# Nanobody substitutions at the surface of a GFA family protein

The target was a GFA family protein from Alphaproteobacteria: MKGDLTGSCLCGAVRYTLRDGFRFRPYACHCTDCQTRTGSAFSEHMLFARQDLRIEGELDSGLYNQPSGAVSTIWGCARCKVRIFAESDQRDGFASLRCGTLDRSAEVVPAAHLWVSSKQAWLTLPDGVPALSEQPRT

The starting binder was a nanobody: EVQLVESGGGQVETGGSLRLSCQASGSNFSDYEMAWFRQRPGKEREFVATISASDGSPTYGSSVKGRFTISRDNAKSTVYLQMNSLKPEDTAVYYCYAINLLHFSWGQGTQVTVSS

Backbone model:
Amino acid sequence: MKGDLTGSCLCGAVRYTLRDGFRFRPYACHCTDCQTRTGSAFSEHMLFARQDLRIEGELDSGLYNQPSGAVSTIWGCARCKVRIFAESDQRDGFASLRCGTLDRSAEVVPAAHLWVSSKQAWLTLPDGVPALSEQPRT
Amino acid sequence: EVQLVESGGGQVETGGSLRLSCQASGSNFSDYEMAWFRQRPGKEREFVATISASDGSPTYGSSVKGRFTISRDNAKSTVYLQMNSLKPEDTAVYYCYAINLLHFSWGQGTQVTVSS
Repeated sequence: MKGDLTGSCLCGAVRYTLRDGFRFRPYACHCTDCQTRTGSAFSEHMLFARQDLRIEGELDSGLYNQPSGAVSTIWGCARCKVRIFAESDQRDGFASLRCGTLDRSAEVVPAAHLWVSSKQAWLTLPDGVPALSEQPRT
Repeated sequence: EVQLVESGGGQVETGGSLRLSCQASGSNFSDYEMAWFRQRPGKEREFVATISASDGSPTYGSSVKGRFTISRDNAKSTVYLQMNSLKPEDTAVYYCYAINLLHFSWGQGTQVTVSS
């Protein structure tokens, strides 16, 4: 995905523009934490340079201690609680976008599937897309 | 994991050119997205340019587009930044960045100083 991107939370109180810039390949995470957070089989994320995000509306935050020891700050709409992005204390200057909040979310194609060791068994993954088995979070 | 060493920084006059190099050591260089970031005095680190691992397509920050060119040579495990038409506001420490699905790494940085 190239060019400026836009998106919002569910209720419309938070809107953002992501200026074109550094973006790492979108991916699907099948870990059990992502399943819990979304109430779904997986979540979609894209790493981007934080400076390129302009966001309007009130956000709320929560902390998450990753198995690696990194601390993530999860940012979501203060009203409807939809997650917009997260930041890690071990990746200064970057953030991870919740791709489902993009206006153009239908154009997101995961370039990889992570944590497929905890992937829900009914899912069939596309051929030719990397599937990485990670140890379950302990 | 990959280790990155930048070189090619230095002092140059306004309007001049420099070419930065970032030598990677480690395996799977061709799998890494490669990027340059910079930190100007008193500012946060900012995106400069990136080059895709899959198709070699570049993306540039708005302040450098048309003046800077990123390229990569997978056989030499090296990424380059050609900087033309340099301005005093390009004065910064330039950092190489590599990321794939498993790992990421920063170089130590190289100083570029553009005199008026």

The site centred on a target loop running from D20 to P26, with F94, R91 and A112 nearby. The nanobody met it with all three CDRs and part of its framework. Numbering is sequential along each chain and follows no antibody scheme.

All structures were modelled, and their implications for binding are estimates that no experiment has tested. Each round changed the parent, meaning the best nanobody up to that point.

## Round 1: I to Q at position 99, F to D at position 104

In CDR3, I99 packed against target F22 and F24, and F104 against target R91. The pair was predicted to be deleterious and was dropped. Q99 lay against F22 and R91, while D104 hardly reached R91. A polar amide may suit this aromatic patch poorly, though the substitutions were not separated here.

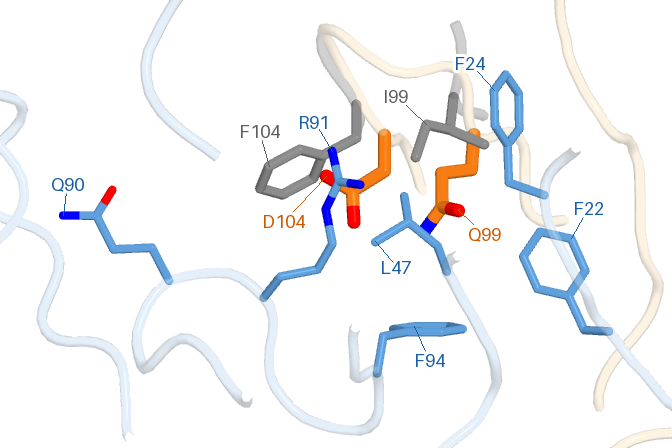
Substitutions at 99 and 104 near target F22, F24 and R91, with old side chains gray, new ones orange and target residues blue. In every panel, a dashed line is a polar contact in that particular model; the text goes by what most predictions agree on, which may be fewer bonds.

## Round 2: T to E at position 59

T59, in CDR2, hydrogen-bonded to target K2 and packed on D20 and G21. The modelled interaction became much weaker, so threonine stayed. No reliable pose emerged, although repulsion from target D20 is a plausible cause.

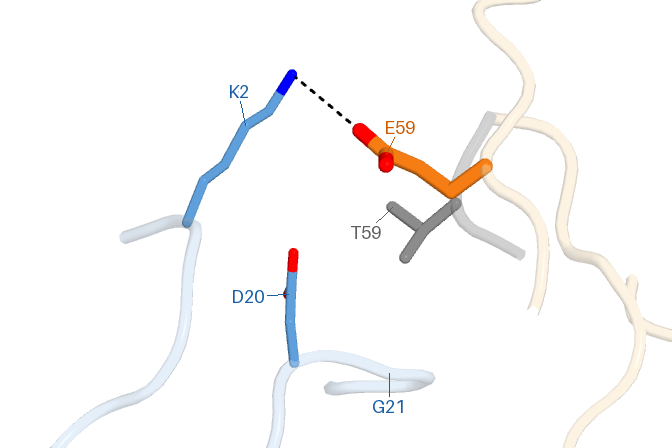
T to E at position 59, with target K2, D20 and G21.

## Round 3: E to D at position 33

E33, in CDR1, rested on target F24 and formed a salt bridge with R25. Shortening it was predicted to be beneficial, and this design became the parent. D33 kept the same partners, so the contacts do not explain the gain; perhaps the shorter acid sacrifices less flexibility on pairing.

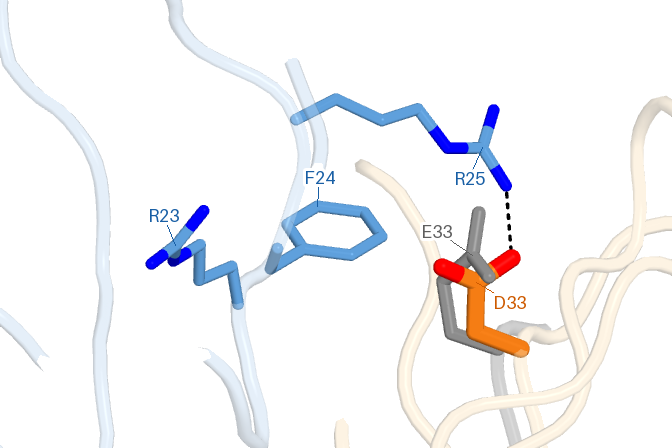
E to D at position 33, beside target F24 and R25.

## Round 4: F to D at position 104

The ring of F104 lay against target R91. With aspartate there, the modelled interaction grew stronger, and the substitution was carried forward. D104 formed a salt bridge with R91, probably a better partnership than packing alone. This points to Q99 as the liability in round 1, although that parent differed.

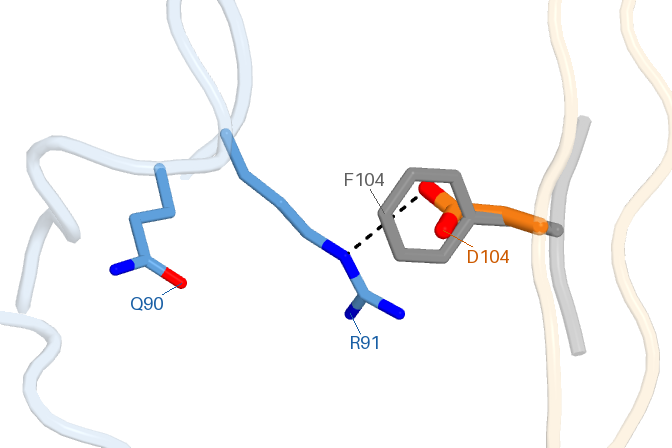
F to D at position 104, near target Q90 and R91.

## Round 5: S to I at position 57, T to A at position 59

In CDR2, S57 grazed target K2 and T59 now packed only on G21. Predicted binding weakened, and neither substitution was kept. I57 remained marginal, and A59 scarcely reached G21. Lost packing at 59 may have mattered, but isoleucine could share the blame.

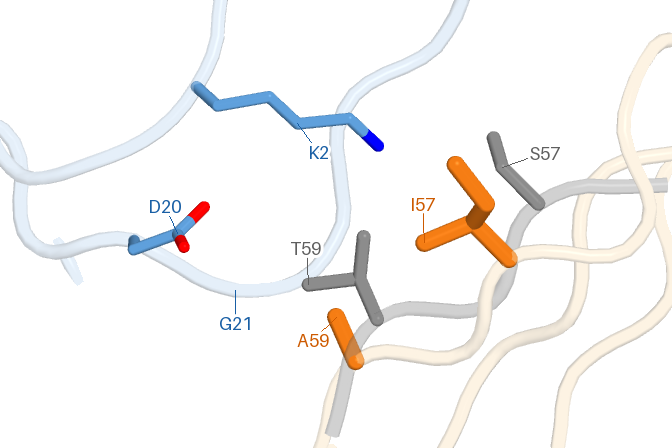
Substitutions at 57 and 59, with target K2, D20 and G21.

## Round 6: L to F at position 102, D to V at position 104

L102, in CDR3, brushed target L132, while D104 paired with target R91. The combination was predicted to be strongly deleterious and was discarded. The complex had no dependable pose. Valine cannot form the salt bridge, a likely cost, but the effect of F102 is unresolved.

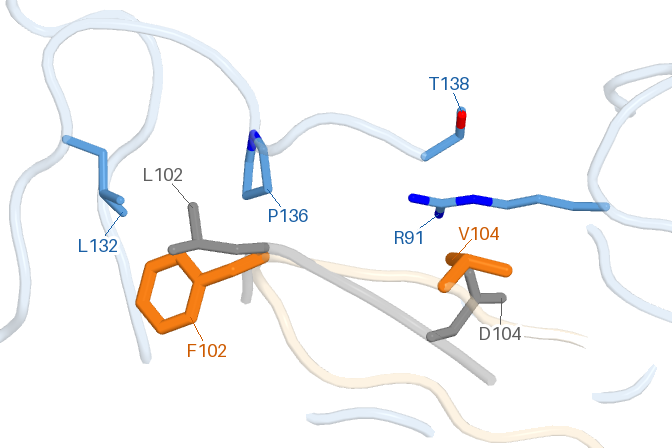
Substitutions at 102 and 104, near target R91 and L132.

## Round 7: S to G at position 57

S57 made only glancing contact with target K2. Removing its side chain was predicted to be neutral, and the parent stood. G57 was just as peripheral, suggesting that the serine hydroxyl contributed little.

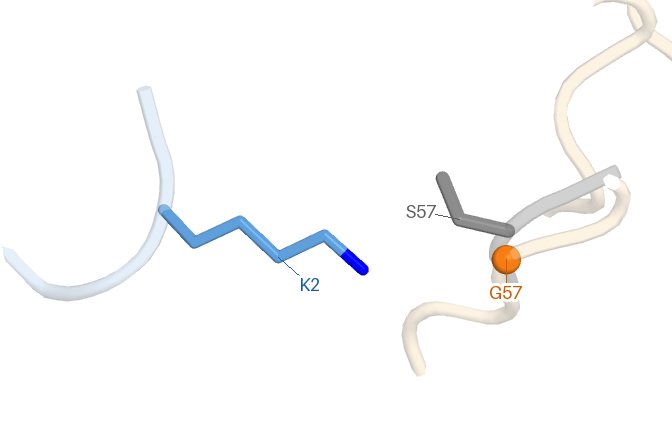
S to G at position 57, beside target K2.

## Round 8: S to K at position 57, I to V at position 99

S57 sat at the edge of target K2, and I99 packed on target F24. Together the substitutions greatly weakened the modelled interaction and were rejected. K57 had no persistent contact; V99 touched F22 and F24, and nanobody L101 lost target P130. Either a positive charge near K2 or altered CDR3 packing could be responsible.

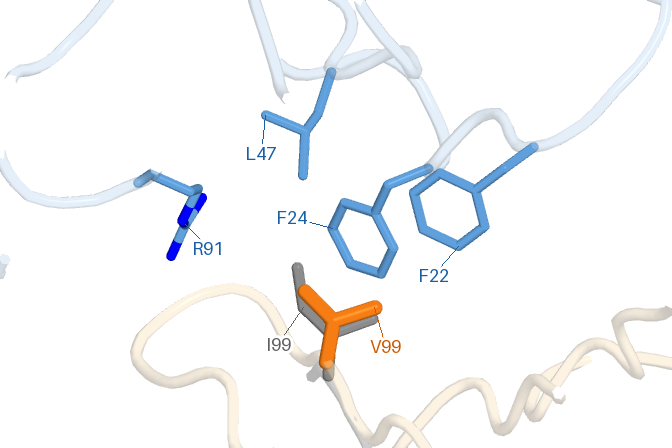
I to V at position 99, with target F22 and F24.

## Round 9: T to Y at position 59

T59 lay against target G21. Tyrosine was predicted to be markedly deleterious and was not retained. Y59 packed on D20 and G21 and hydrogen-bonded to D20, but the backbone of nanobody D31 lost its hydrogen bond to target R25. The bulky ring may have shifted the nanobody, trading a distant contact for local ones.

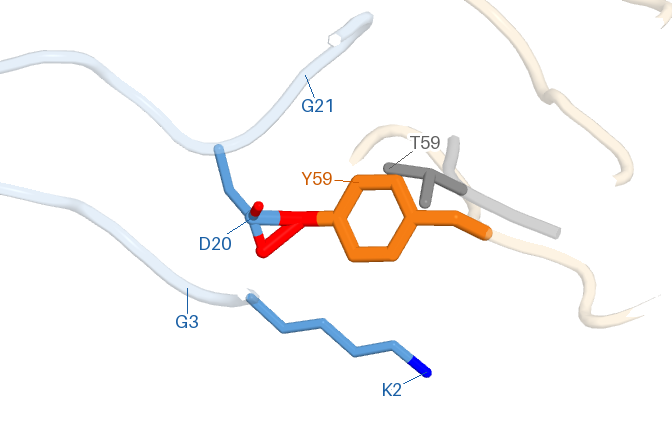
T to Y at position 59, near target K2, D20 and G21.

## Round 10: L to R at position 101

L101, in CDR3, packed among target F24, A112 and P130. The modelled interaction got far weaker, leaving the parent unchanged. R101 kept A112 and P130 but lost F24, and the bond from nanobody D31 to target R25 disappeared. This nonpolar patch probably accommodates a charge poorly.

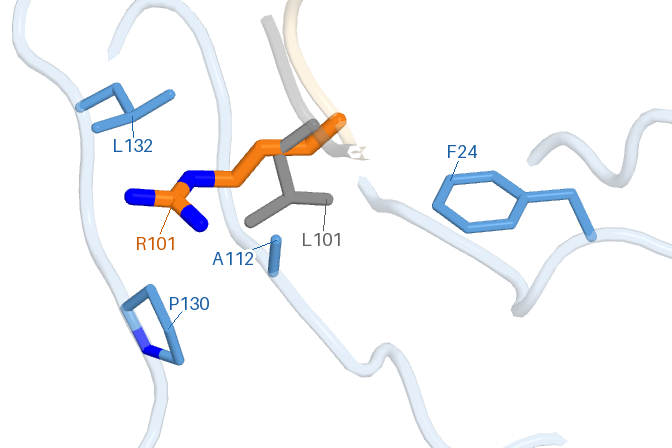
L to R at position 101, among target F24, A112 and P130.

## Round 11: N to F at position 100

N100, in CDR3, only skimmed target F24. A large loss of binding was predicted, so asparagine remained. F100 made little contact with F24 or R25, and nanobody L101 came off F24. Nanobody L102 gained contacts with target Y27 and R91, and H103 with target R137, suggesting an unfavourable rearrangement of the loop.

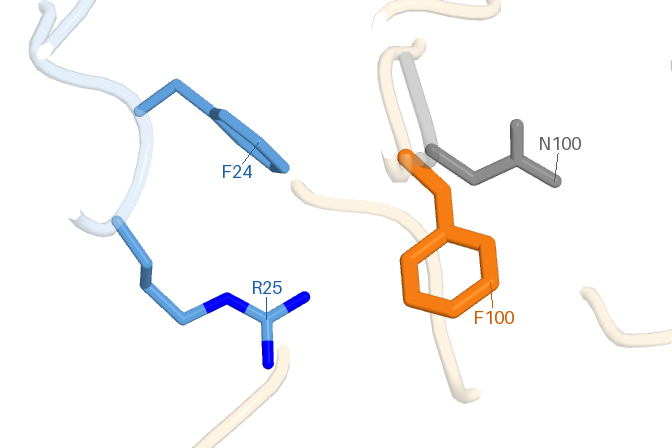
N to F at position 100, near target F24 and R25.

## Round 12: T to L at position 59, L to F at position 101

T59 touched target G21, and L101 touched target F24, A112 and P130. The pair was predicted to be neutral and was not adopted. L59 covered D20 and G21, while F101 spread over F24, R25, Y27, A111, A112 and L114. Either the extra packing added little or one substitution offset the other.

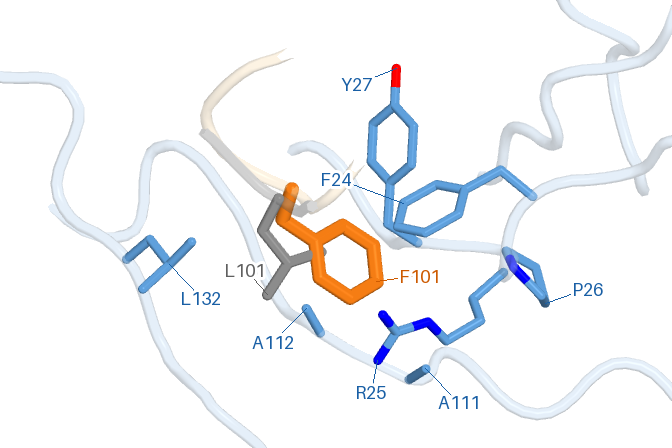
L to F at position 101, with target F24, R25, Y27 and A112.

## Round 13: T to A at position 50, S to N at position 57

These CDR2 residues were both marginal, T50 at target F22 and S57 at target K2. The modelled interaction weakened, and both substitutions were dropped. The replacements were equally marginal, but nanobody D31 lost its bond to target R25. The local contacts offer no clear explanation.

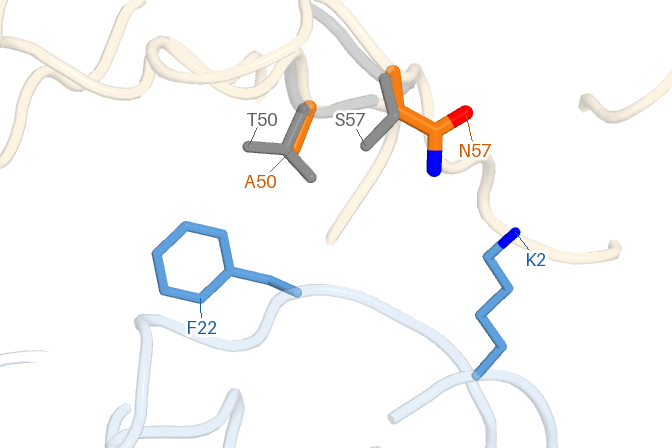
Substitutions at 50 and 57, with target F22 and K2.

## Round 14: M to L at position 34, L to F at position 101

M34, in CDR1, had no lasting target contact; L101 packed on target F24, A112 and P130. This pair was predicted to be beneficial and gave the new parent. L34 also stayed off the target. F101 made the broad contacts seen in round 12, plus a backbone hydrogen bond to target Q135. The ring plausibly filled the patch better, but it was never tried alone, and L34 may have helped from within the fold.

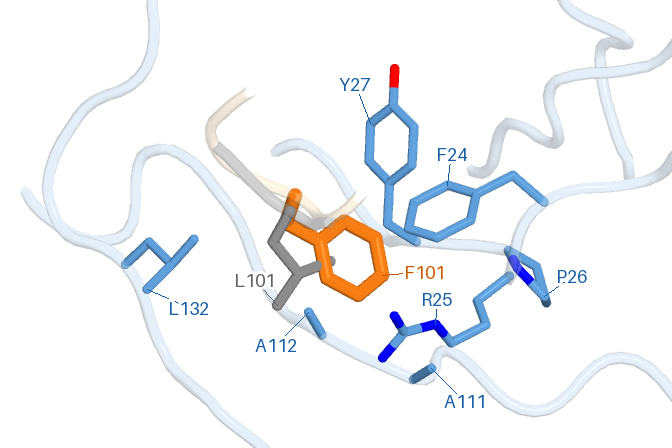
L to F at position 101, among target F24, Y27, A111 and A112.

## Round 15: D to Y at position 104

D104 held the salt bridge to target R91. Replacing it made the modelled interaction much weaker, so aspartate was kept. Y104 merely packed on R91, and nanobody F101 lost target L114. As in round 4, the arginine seemed to prefer an acid to a ring.

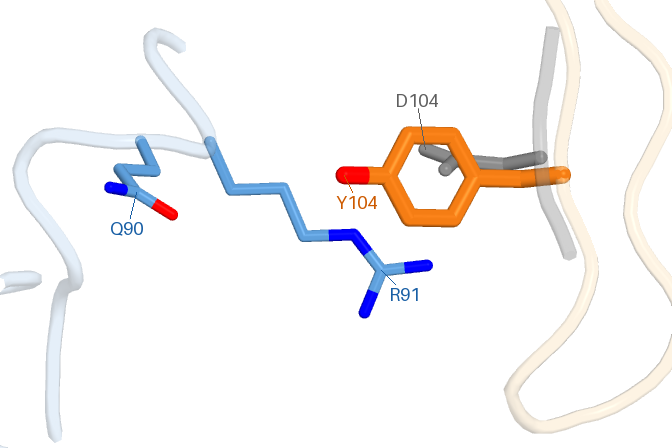
D to Y at position 104, beside target Q90 and R91.

## Round 16: Y to F at position 97

Y97, at the base of CDR3, packed on target F22 and F94. Predicted binding was essentially unchanged, and the parent was retained. F97 made the same contacts, implying that the hydroxyl was dispensable.

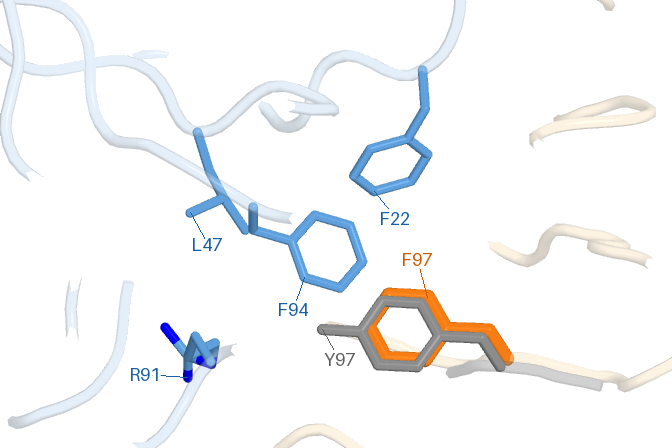
Y to F at position 97, with target F22 and F94.

## Round 17: T to R at position 50

T50 packed on target F22 in this parent. Arginine was predicted to be neutral and was not carried forward. R50 kept F22, formed a salt bridge with D20 and hydrogen-bonded to the G21 backbone. It also approached target R23, whose like charge may have cancelled those gains.

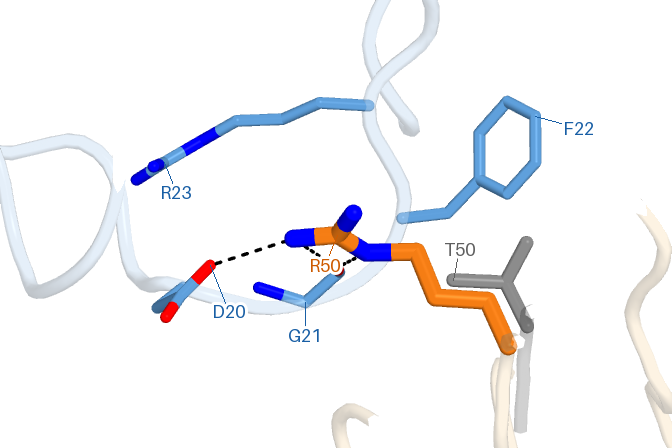
T to R at position 50, among target D20, G21, F22 and R23.

## The final design

The best design came from round 14: EVQLVESGGGQVETGGSLRLSCQASGSNFSDYDLAWFRQRPGKEREFVATISASDGSPTYGSSVKGRFTISRDNAKSTVYLQMNSLKPEDTAVYYCYAINFLHDSWGQGTQVTVSS

It carried E to D at position 33, M to L at position 34, L to F at position 101 and F to D at position 104. Its interface was modelled with confidence, and its predicted binding was far stronger than that of the starting nanobody.

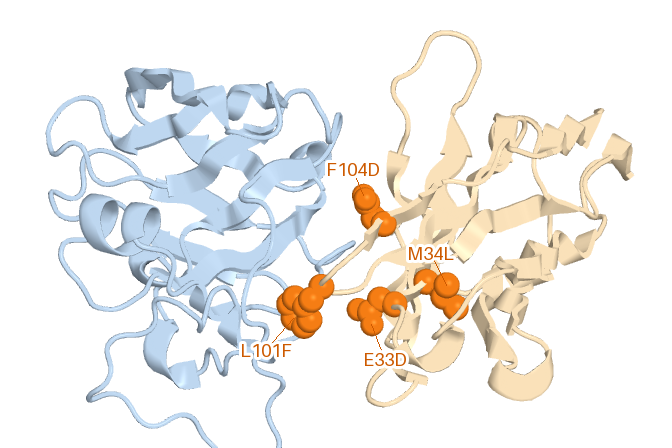
The final complex, with the target pale blue, the nanobody pale orange and the substituted side chains as orange spheres.

## What this target wants

The predictions favour a nonpolar centre flanked by acids. Nanobody A35, F37, F47, Y97 and W106 covered target F22 and F94, with either tyrosine or phenylalanine serving at 97. I99 and F101 met target F24, and the ring at 101, favoured alongside L34, extended to Y27, A112 and L114. Aspartate was preferred at 33, facing target R25, and at 104, facing target R91.

The models argue against arginine at 101, phenylalanine at 100, an aromatic in place of D104, and glutamate or tyrosine at 59, where threonine remains the safest choice. Replacing I99 also looked risky, though it was only tried in pairs. Extra contacts did not ensure a predicted gain, and several weaker designs had lost the bond from nanobody D31 to target R25, which appears worth preserving.